The surface we are looking at is made of a helix, the face of some neighbouring strands and a short loop. It offers a binder hydrophobic side chains with polar and positively charged ones around them. It belongs to a carboxypeptidase regulatory-like domain-containing protein from Bordetella, and our binder is a nanobody. Every structure and every change in binding here comes from computation rather than measurement.

Here is the target: MSSRFHQAKLACVAVAMLVASGAAWSQDGKPEVRTLGAISYVSGGVGHEEVTYMRSISSQYNLQLLFALSDGGAYVSDVDVRIKSESGQELMAVKSDGPMFYAKLPAGTYEVTATYGGKPQTRKATVADKGAASMKFSWAGPT

And here is the starting nanobody: DVQLQASGGGSVQAGGSLRLSCVASQNLDDFYELGWYRQVPGSQRERVALIFLQWIDYAGSVEGRFTISRDNAKNSIYLQMNNLKPEDSAVYYCRAVGRGTYWGQGTQVTVSS

The two are predicted to dock like this:
């Protein structure tokens, strides 16, 4: 009558493998939140599902960026984002995964540089603990 | 089933103003992109003004003269067109993007010199 105990063990193993498979699939469709020191950030917005997700979390981020071509152009990804403190200390330098880029920064004033196609644009952003500074960076499209 | 009803077109002299309206059949928060496009015969539709979430953008040819806005309580999108030029003559279409892309019927704007 001992064969029934190893059958229960096999059922546990099967349940664990299903959970692992489900977890892997549930993560593939969402922009990943990342952390650098005191800063969290997330980039996405490629297609309807990612835009919907980014919208659903937007209240958690006090810096919100959009990247696009200037004359009715497409939204662009793979933008180099550099953020410096007002004193010039570099806090992050990352590549956007999509055309939307959200960051949570300590309250203060920052220098935000976005580079697309080797063309940097720099703006100052002042963020508070609540609310968001929103900015759009635009580049001329290809000729 | 999403429906958009555009209105407010007409004829004006150069330098005049018009306001276009577009009423959606559902809450505007169901869409992440709302906009106005225009088309002259023989050309493709071109973007005039766009609301993408909190971001607003204009075609360079209309910036400073046109203003896009929305009124969520009325499910309505507007295009205020000031200092109109003959080059602004076109059929104007509103557009909304959410789970799909939806277009309104056109409204004709004619600007005479």
């Amino acid at each position: 009558m001992s064969s029934r105990f190893h059958q229960a063990k096999l059922a546990c193993v099967a349940v664990a493998m299903l959970v692992a498979s489900g977890a892997a699939w549930s993560q593939d469709g969402k922009p990943e939140v990342r952390t650098l020191g005191a800063i969290s950030y997330v980039s996405g917005g490629v297609g309807h599902e990612e835009v919907t997700y980014m919208r659903s979390i937007s209240s958690q981020y006090n810096l919100q960026l959009l990247f696009a071509l200037s004359d009715g152009g497409a939204y662009v990804s793979d933008v180099d984002v550099r953020i410096k403190s007002e004193s010039g200390q570099e806090l992050m330098a990352v590549k956007s995964d999509g055309p939307m880029f959200y960051a949570k920064l300590p309250a203060g004033t920052y220098e935000v540089t976005a580079t697309y196609g080797g063309k940097p644009q720099t703006r100052k952003a002042t963020v508070a603990d609540k609310g968001a500074a929103s900015m759009k960076f635009s580049w001329a499209g290809p000729t | 089933d999403v429906q958009l009803q555009a209105s407010g077109g007409g004829s004006v002299q150069a330098g005049g103003s018009l306001r276009l309206s577009c009423v959606a059949s559902q809450n505007l928060d169901d869409f992440y992109e709302l906009g106005w496009y225009r088309q002259v015969p023989g050309s493709q539709r071109e973007r005039v003004a766009l609301i993408f979430l909190q971001w607003i953008d204009y075609a360079g040819s209309v910036e400073g003269r046109f203003t896009i806005s929305r009124d969520n309580a009325k499910n309505s999108i507007y295009l205020q067109m000031n200092n109109l030029k003959p080059e602004d003559s076109a059929v104007y279409y509103c557009r909304a993007v959410g789970r799909g892309t939806y277009w309104g019927q056109g409204t004709q704007v004619t600007v005479s010199s």

We number straight along each chain, without an antibody scheme. At the outset, the nanobody's CDR1 and CDR3 face the target's helix at H48, V51 and R55. CDR2 reaches across to the strands, around target L66, M100 and K136, and to Y75 in the loop. Substitutions are always in the nanobody, and each trial is compared with the best design so far, which we call the parent.

## Trial 1: F52V+G98A

We begin with the F52V+G98A variant, and the predicted verdict is a greatly impaired binder. In the parent, F52 of CDR2 rests against target V51, L66, Y75 and M100, while the backbone of G98 in CDR3 hydrogen-bonds to target H48. The variant cannot be placed reliably on the target. Valine may be too small for that hydrophobic patch, but we cannot separate the two substitutions.

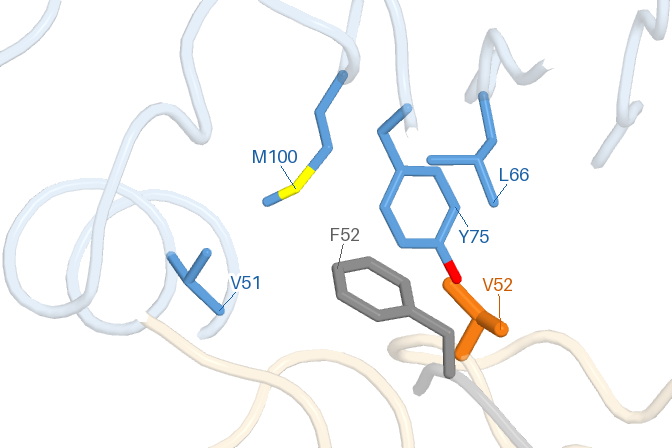
F52V beside target V51, L66, Y75 and M100, with the old side chain gray, the new one orange and target residues blue. In every panel, a dashed line is a polar contact in that particular model; the text follows the consensus of the predictions, so the two can differ.

## Trial 2: F52N

After F52N, predicted binding is sharply reduced. Again no dependable complex emerges, and this time one substitution is responsible. Asparagine is small and polar, so it probably cannot replace a ring that links the target's helix, strands and loop.

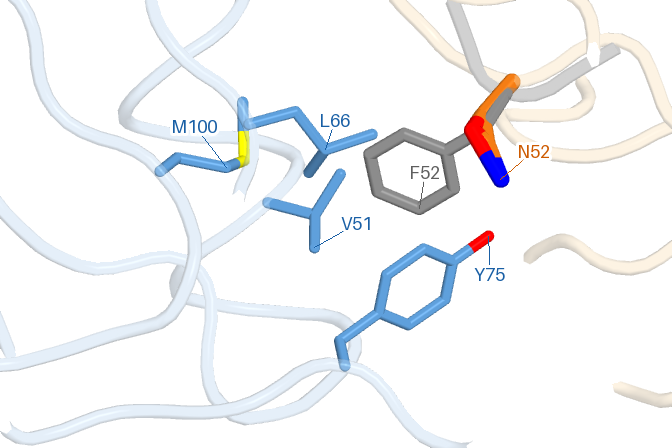
F52N laid onto the parent's pose, with target V51, L66, Y75 and M100.

## Trial 3: D29P+G98N

The modelling suggests that D29P+G98N greatly loosens binding. In CDR1, D29 has a salt bridge and a backbone hydrogen bond to target R55, and G98 has its bond to target H48. The variant's position is uncertain. Proline removes the charge and stiffens the backbone, while losing glycine limits flexibility, so either could be at fault.

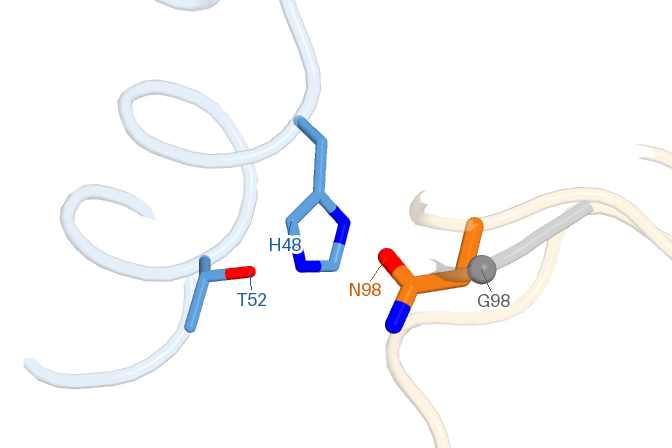
G98N laid onto the parent's pose, with target H48 and T52.

## Trial 4: L50W

Now we make L50W, and the predicted outcome is an improvement. This CDR2 leucine only grazes target Y75. Tryptophan hydrogen-bonds to that tyrosine and lies against target G72, and the backbone of nanobody G60 gains a bond to target D71. The larger ring, with its NH donor, seems to reach a loop that leucine leaves underused. L50W is carried forward.

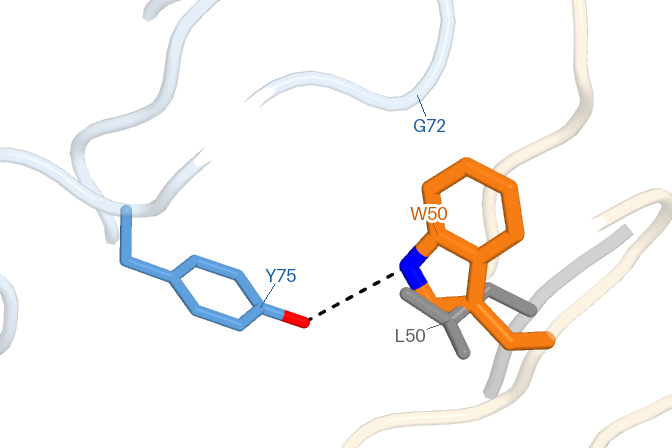
L50W with target G72 and Y75.

## Trial 5: F52Y

For F52Y, the computed verdict is an impaired binder. Tyrosine still touches target L66 and Y75, but loses V51 and M100. Nearby, nanobody W55 loses its hydrogen bond to the backbone of target M135. The added hydroxyl probably fits poorly in this hydrophobic spot and shifts the loop.

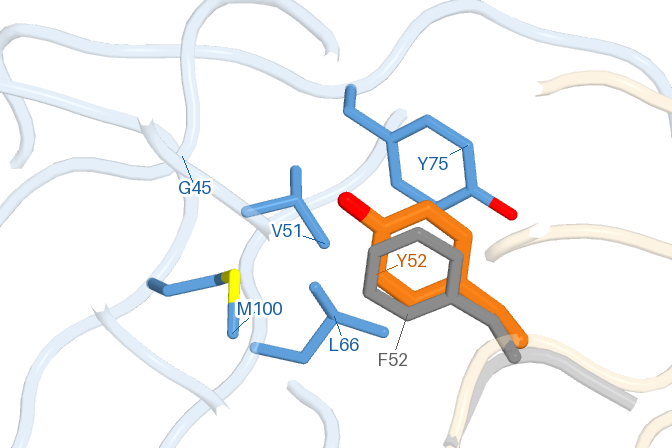
F52Y among target V51, L66, Y75 and M100.

## Trial 6: F31Y+Y32M

With F31Y+Y32M, predicted binding falls steeply. In the parent's CDR1, F31 just brushes target R55, while Y32 lies against target H48 and V51. The variant has no trustworthy placement, so there are no new contacts to tell us which substitution matters, or why.

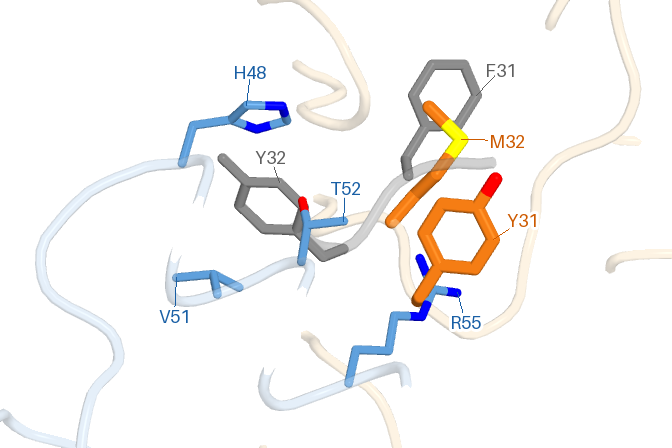
F31Y+Y32M laid onto the parent's pose, with target H48, V51, T52 and R55.

## Trial 7: D29E+D57F

The modelled complex suggests that D29E+D57F tightens binding. E29 keeps the backbone bond to target R55. In CDR2, position 57 gives up a salt bridge with target K136, and its new ring lies against L66, A68, Y75 and K136 itself. The backbone of nanobody I56 also gains a bond to that lysine.

Covering hydrophobic surface may be worth more here than the charge pair, although neither substitution is tested alone. Both join the parent.

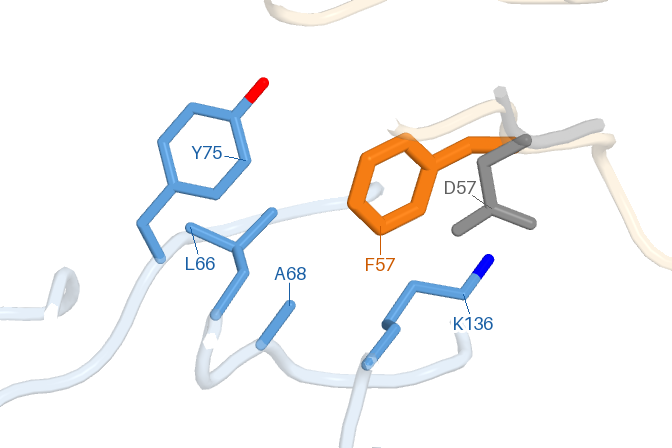
D57F with target L66, A68, Y75 and K136.

## Trial 8: L53W+R99Q

Next comes L53W+R99Q, and the predicted outcome is a large decline. L53 in CDR2 touches target R55 and M100, and tryptophan extends that to S58 and Y102. In CDR3, Q99 settles against target H48, which arginine only skims. But nanobody E29 and Y32 lose their hydrogen bonds to target R55 and H48. Perhaps the bulky ring disturbs CDR1's hold on the helix, though R99Q could contribute.

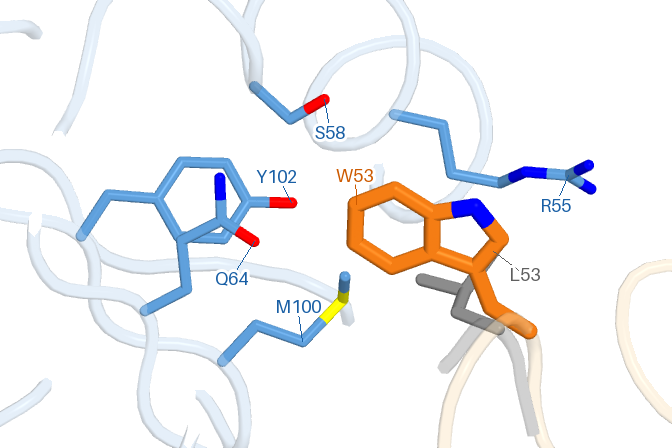
L53W with target R55, S58, M100 and Y102.

## Trial 9: Y32H

For Y32H, the predicted verdict is an equivalent binder. Like tyrosine, histidine hydrogen-bonds to target H48 and rests against H48 and V51. The smaller polar ring apparently does the same job, and we keep the parent.

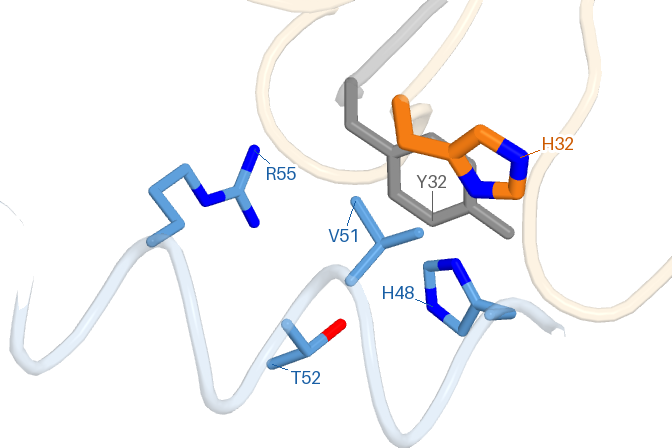
Y32H with target H48, V51 and R55.

## Trial 10: F52T+I56V

Binding after F52T+I56V is predicted to be far weaker. Threonine removes the ring from the hydrophobic patch, and valine shortens the residue whose backbone bonds to target K136. No convincing complex forms in the model. Given F52N, we suspect position 52, but I56V is not cleared.

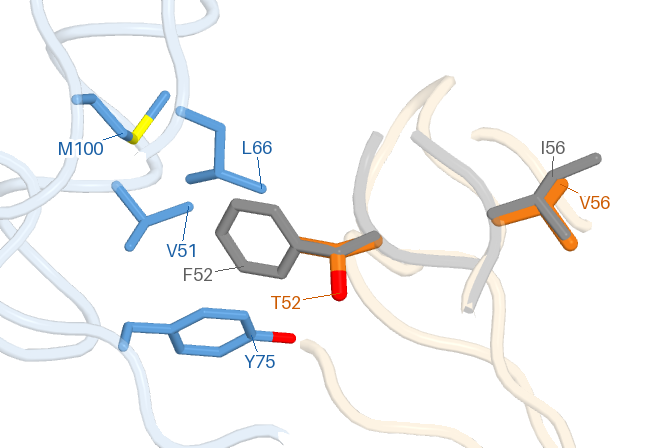
F52T+I56V laid onto the parent's pose, with target V51, L66, Y75 and M100.

## Trial 11: F52Y+W55Y

The model suggests that F52Y+W55Y loosens binding. Y52 again misses target V51 and M100. W55 in CDR2 spans the target's strands at Q64 to L66 and S134 to K136. Tyrosine keeps much of that, but loses L65 and moves its hydrogen bond from the backbone of M135 to that of Q64. Since F52Y is already unfavourable, the effect of W55Y remains unclear.

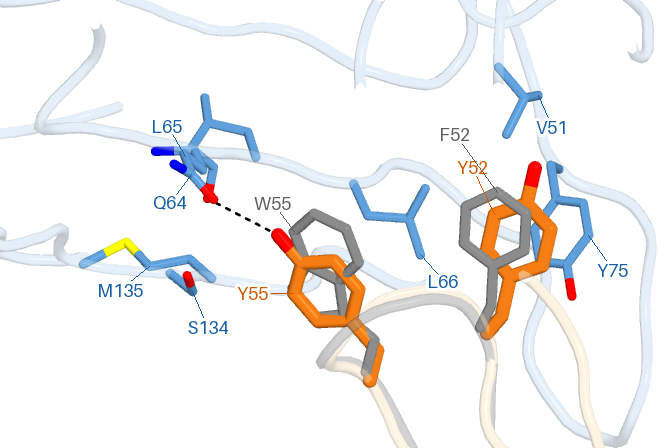
F52Y+W55Y with target V51, Q64, L66, Y75 and M135.

## Trial 12: Q54N

We change Q54 to asparagine, and for Q54N the computed outcome is a decline. This CDR2 glutamine hydrogen-bonds to target Q64 and S134, whereas asparagine makes no lasting contact. The amide is the same, but one carbon shorter it apparently cannot reach.

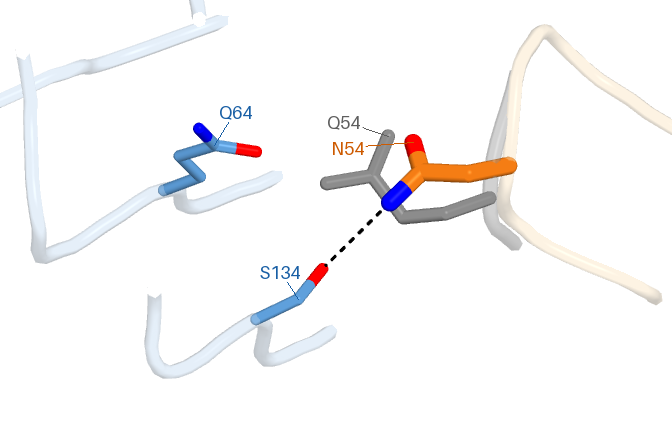
Q54N with target Q64 and S134.

## Trial 13: E29L+Q54K

The predicted verdict on E29L+Q54K is a severely impaired binder. These substitutions alter the residue bonded to target R55 and the amide bonded to target Q64 and S134, and the variant finds no reliable seat. Losing an acid and adding a lysine may suit this surface poorly, given its R55 and K136, but we cannot apportion the blame.

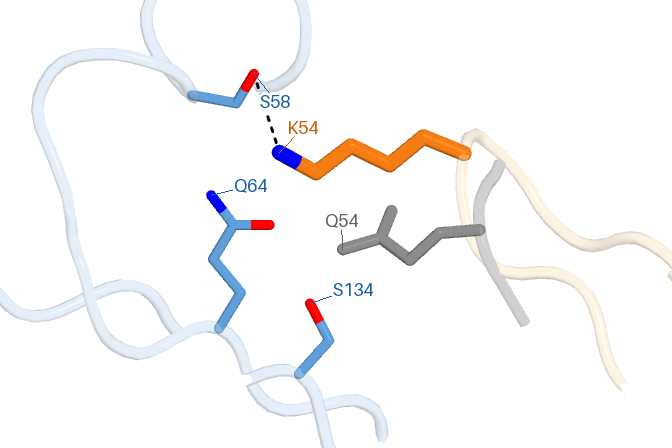
Q54K with target S58, Q64 and S134.

## Trial 14: Y32N+F57I

After Y32N+F57I, predicted binding is reduced. N32 keeps target V51 and gains a hydrogen bond to R55, but lets go of H48. I57 retains only target K136, losing L66, A68 and Y75. Either loss could explain the result.

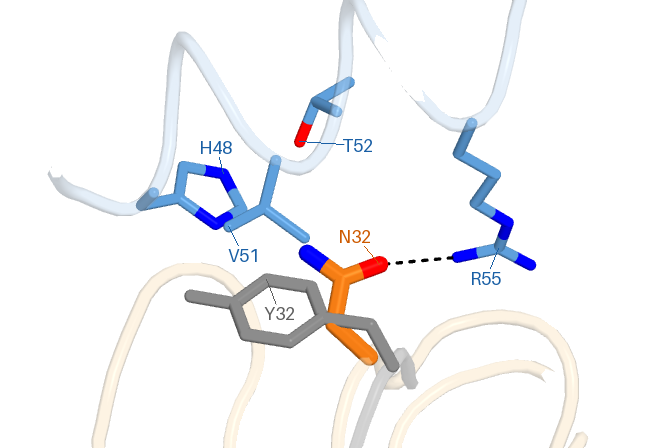
Y32N with target H48, V51 and R55.

## Trial 15: F31L

The modelled complex suggests that F31L leaves binding about the same. Both side chains make only glancing contact with target R55, so the ring seems to add little. The parent stays.

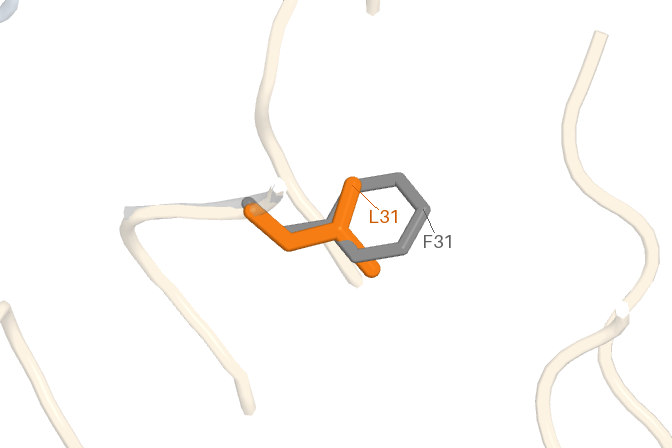
F31L, with no target residue close enough to be drawn.

## Trial 16: F31V+Y32F

We try F31V+Y32F, and the predicted outcome is essentially no change. V31 also just skims target R55. F32 keeps the contacts with target H48 and V51 without the hydrogen bond, so that bond looks dispensable here. Again the parent stays.

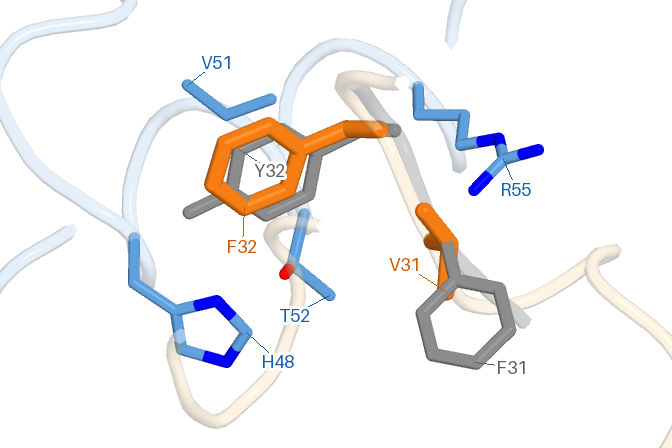
F31V+Y32F with target H48, V51 and R55.

## Trial 17: Y32D+L53I

For Y32D+L53I, the predicted verdict is an improved binder. D32 preserves tyrosine's contacts with target H48 and V51, hydrogen bond included, and adds a salt bridge with R55. I53 keeps target R55 and M100 and adds V51. The backbone of nanobody F31 now bonds to R55 too. Matching charge and a closer fit to the helix may both help, though neither substitution is isolated. We carry both forward.

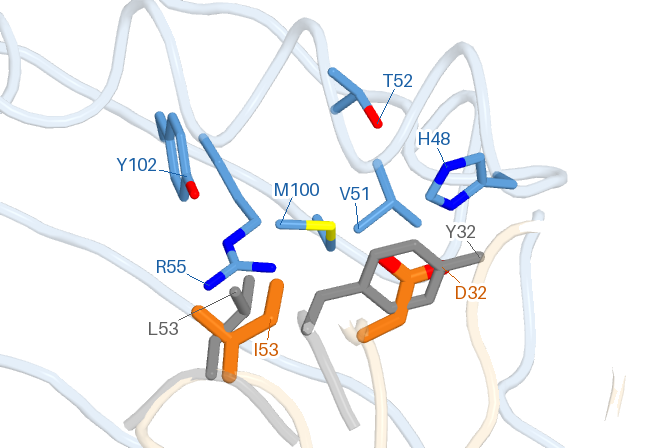
Y32D+L53I with target H48, V51, R55 and M100.

## Trial 18: F31Q+Y58F

Predicted binding after F31Q+Y58F is about unchanged. Q31 keeps the bond to target R55, which uses its backbone. Position 58 in CDR2 makes no persistent target contact with either ring. We keep the parent.

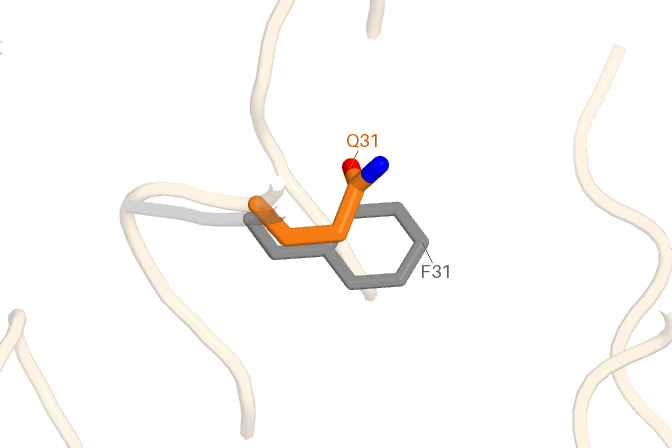
F31Q, with no target residue close enough to be drawn.

## What this target wants

The best design overall comes from trial 17 and carries D29E+Y32D+L50W+L53I+D57F. It is predicted to bind far better than the starting nanobody, and its interface is modelled with confidence.

Here is its sequence: DVQLQASGGGSVQAGGSLRLSCVASQNLEDFDELGWYRQVPGSQRERVAWIFIQWIFYAGSVEGRFTISRDNAKNSIYLQMNNLKPEDSAVYYCRAVGRGTYWGQGTQVTVSS

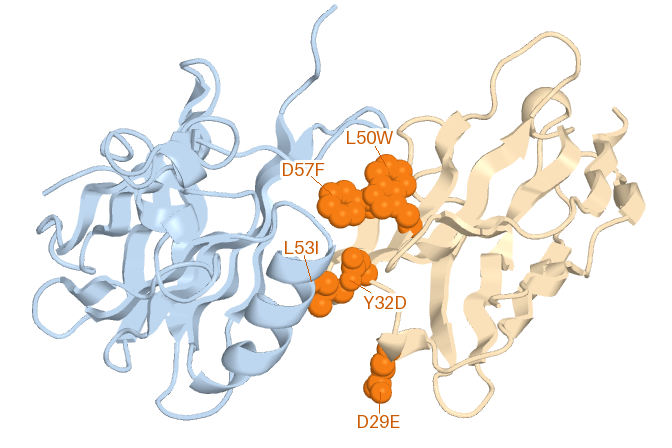
The whole final complex, with the target pale blue, the nanobody pale orange and the side chains that differ from the start as orange spheres.

The predictions favour a hydrophobic centre built on CDR2. Nanobody position 52 wants phenylalanine against target V51, L66, Y75 and M100, and position 50 wants tryptophan against the loop. The best design adds F57 over target L66 and A68, a compact I53 by the helix, and W55 across the strands, though none of those is tested alone.

Around that centre, the predictions favour polar groups with the right reach. Nanobody Q54 bonds to target Q64 and S134, and E33 to target Y75. CDR1 holds target R55 through backbone bonds and D32, although position 32 also accepts histidine or phenylalanine. Position 31 tolerates leucine, valine or glutamine.

Above all, the predictions argue against shrinking F52, adding a hydroxyl to it, or shortening Q54. More tentatively, because they appear only in pairs, avoid replacing G98, putting tryptophan at 53 or lysine at 54, and using proline or leucine at 29.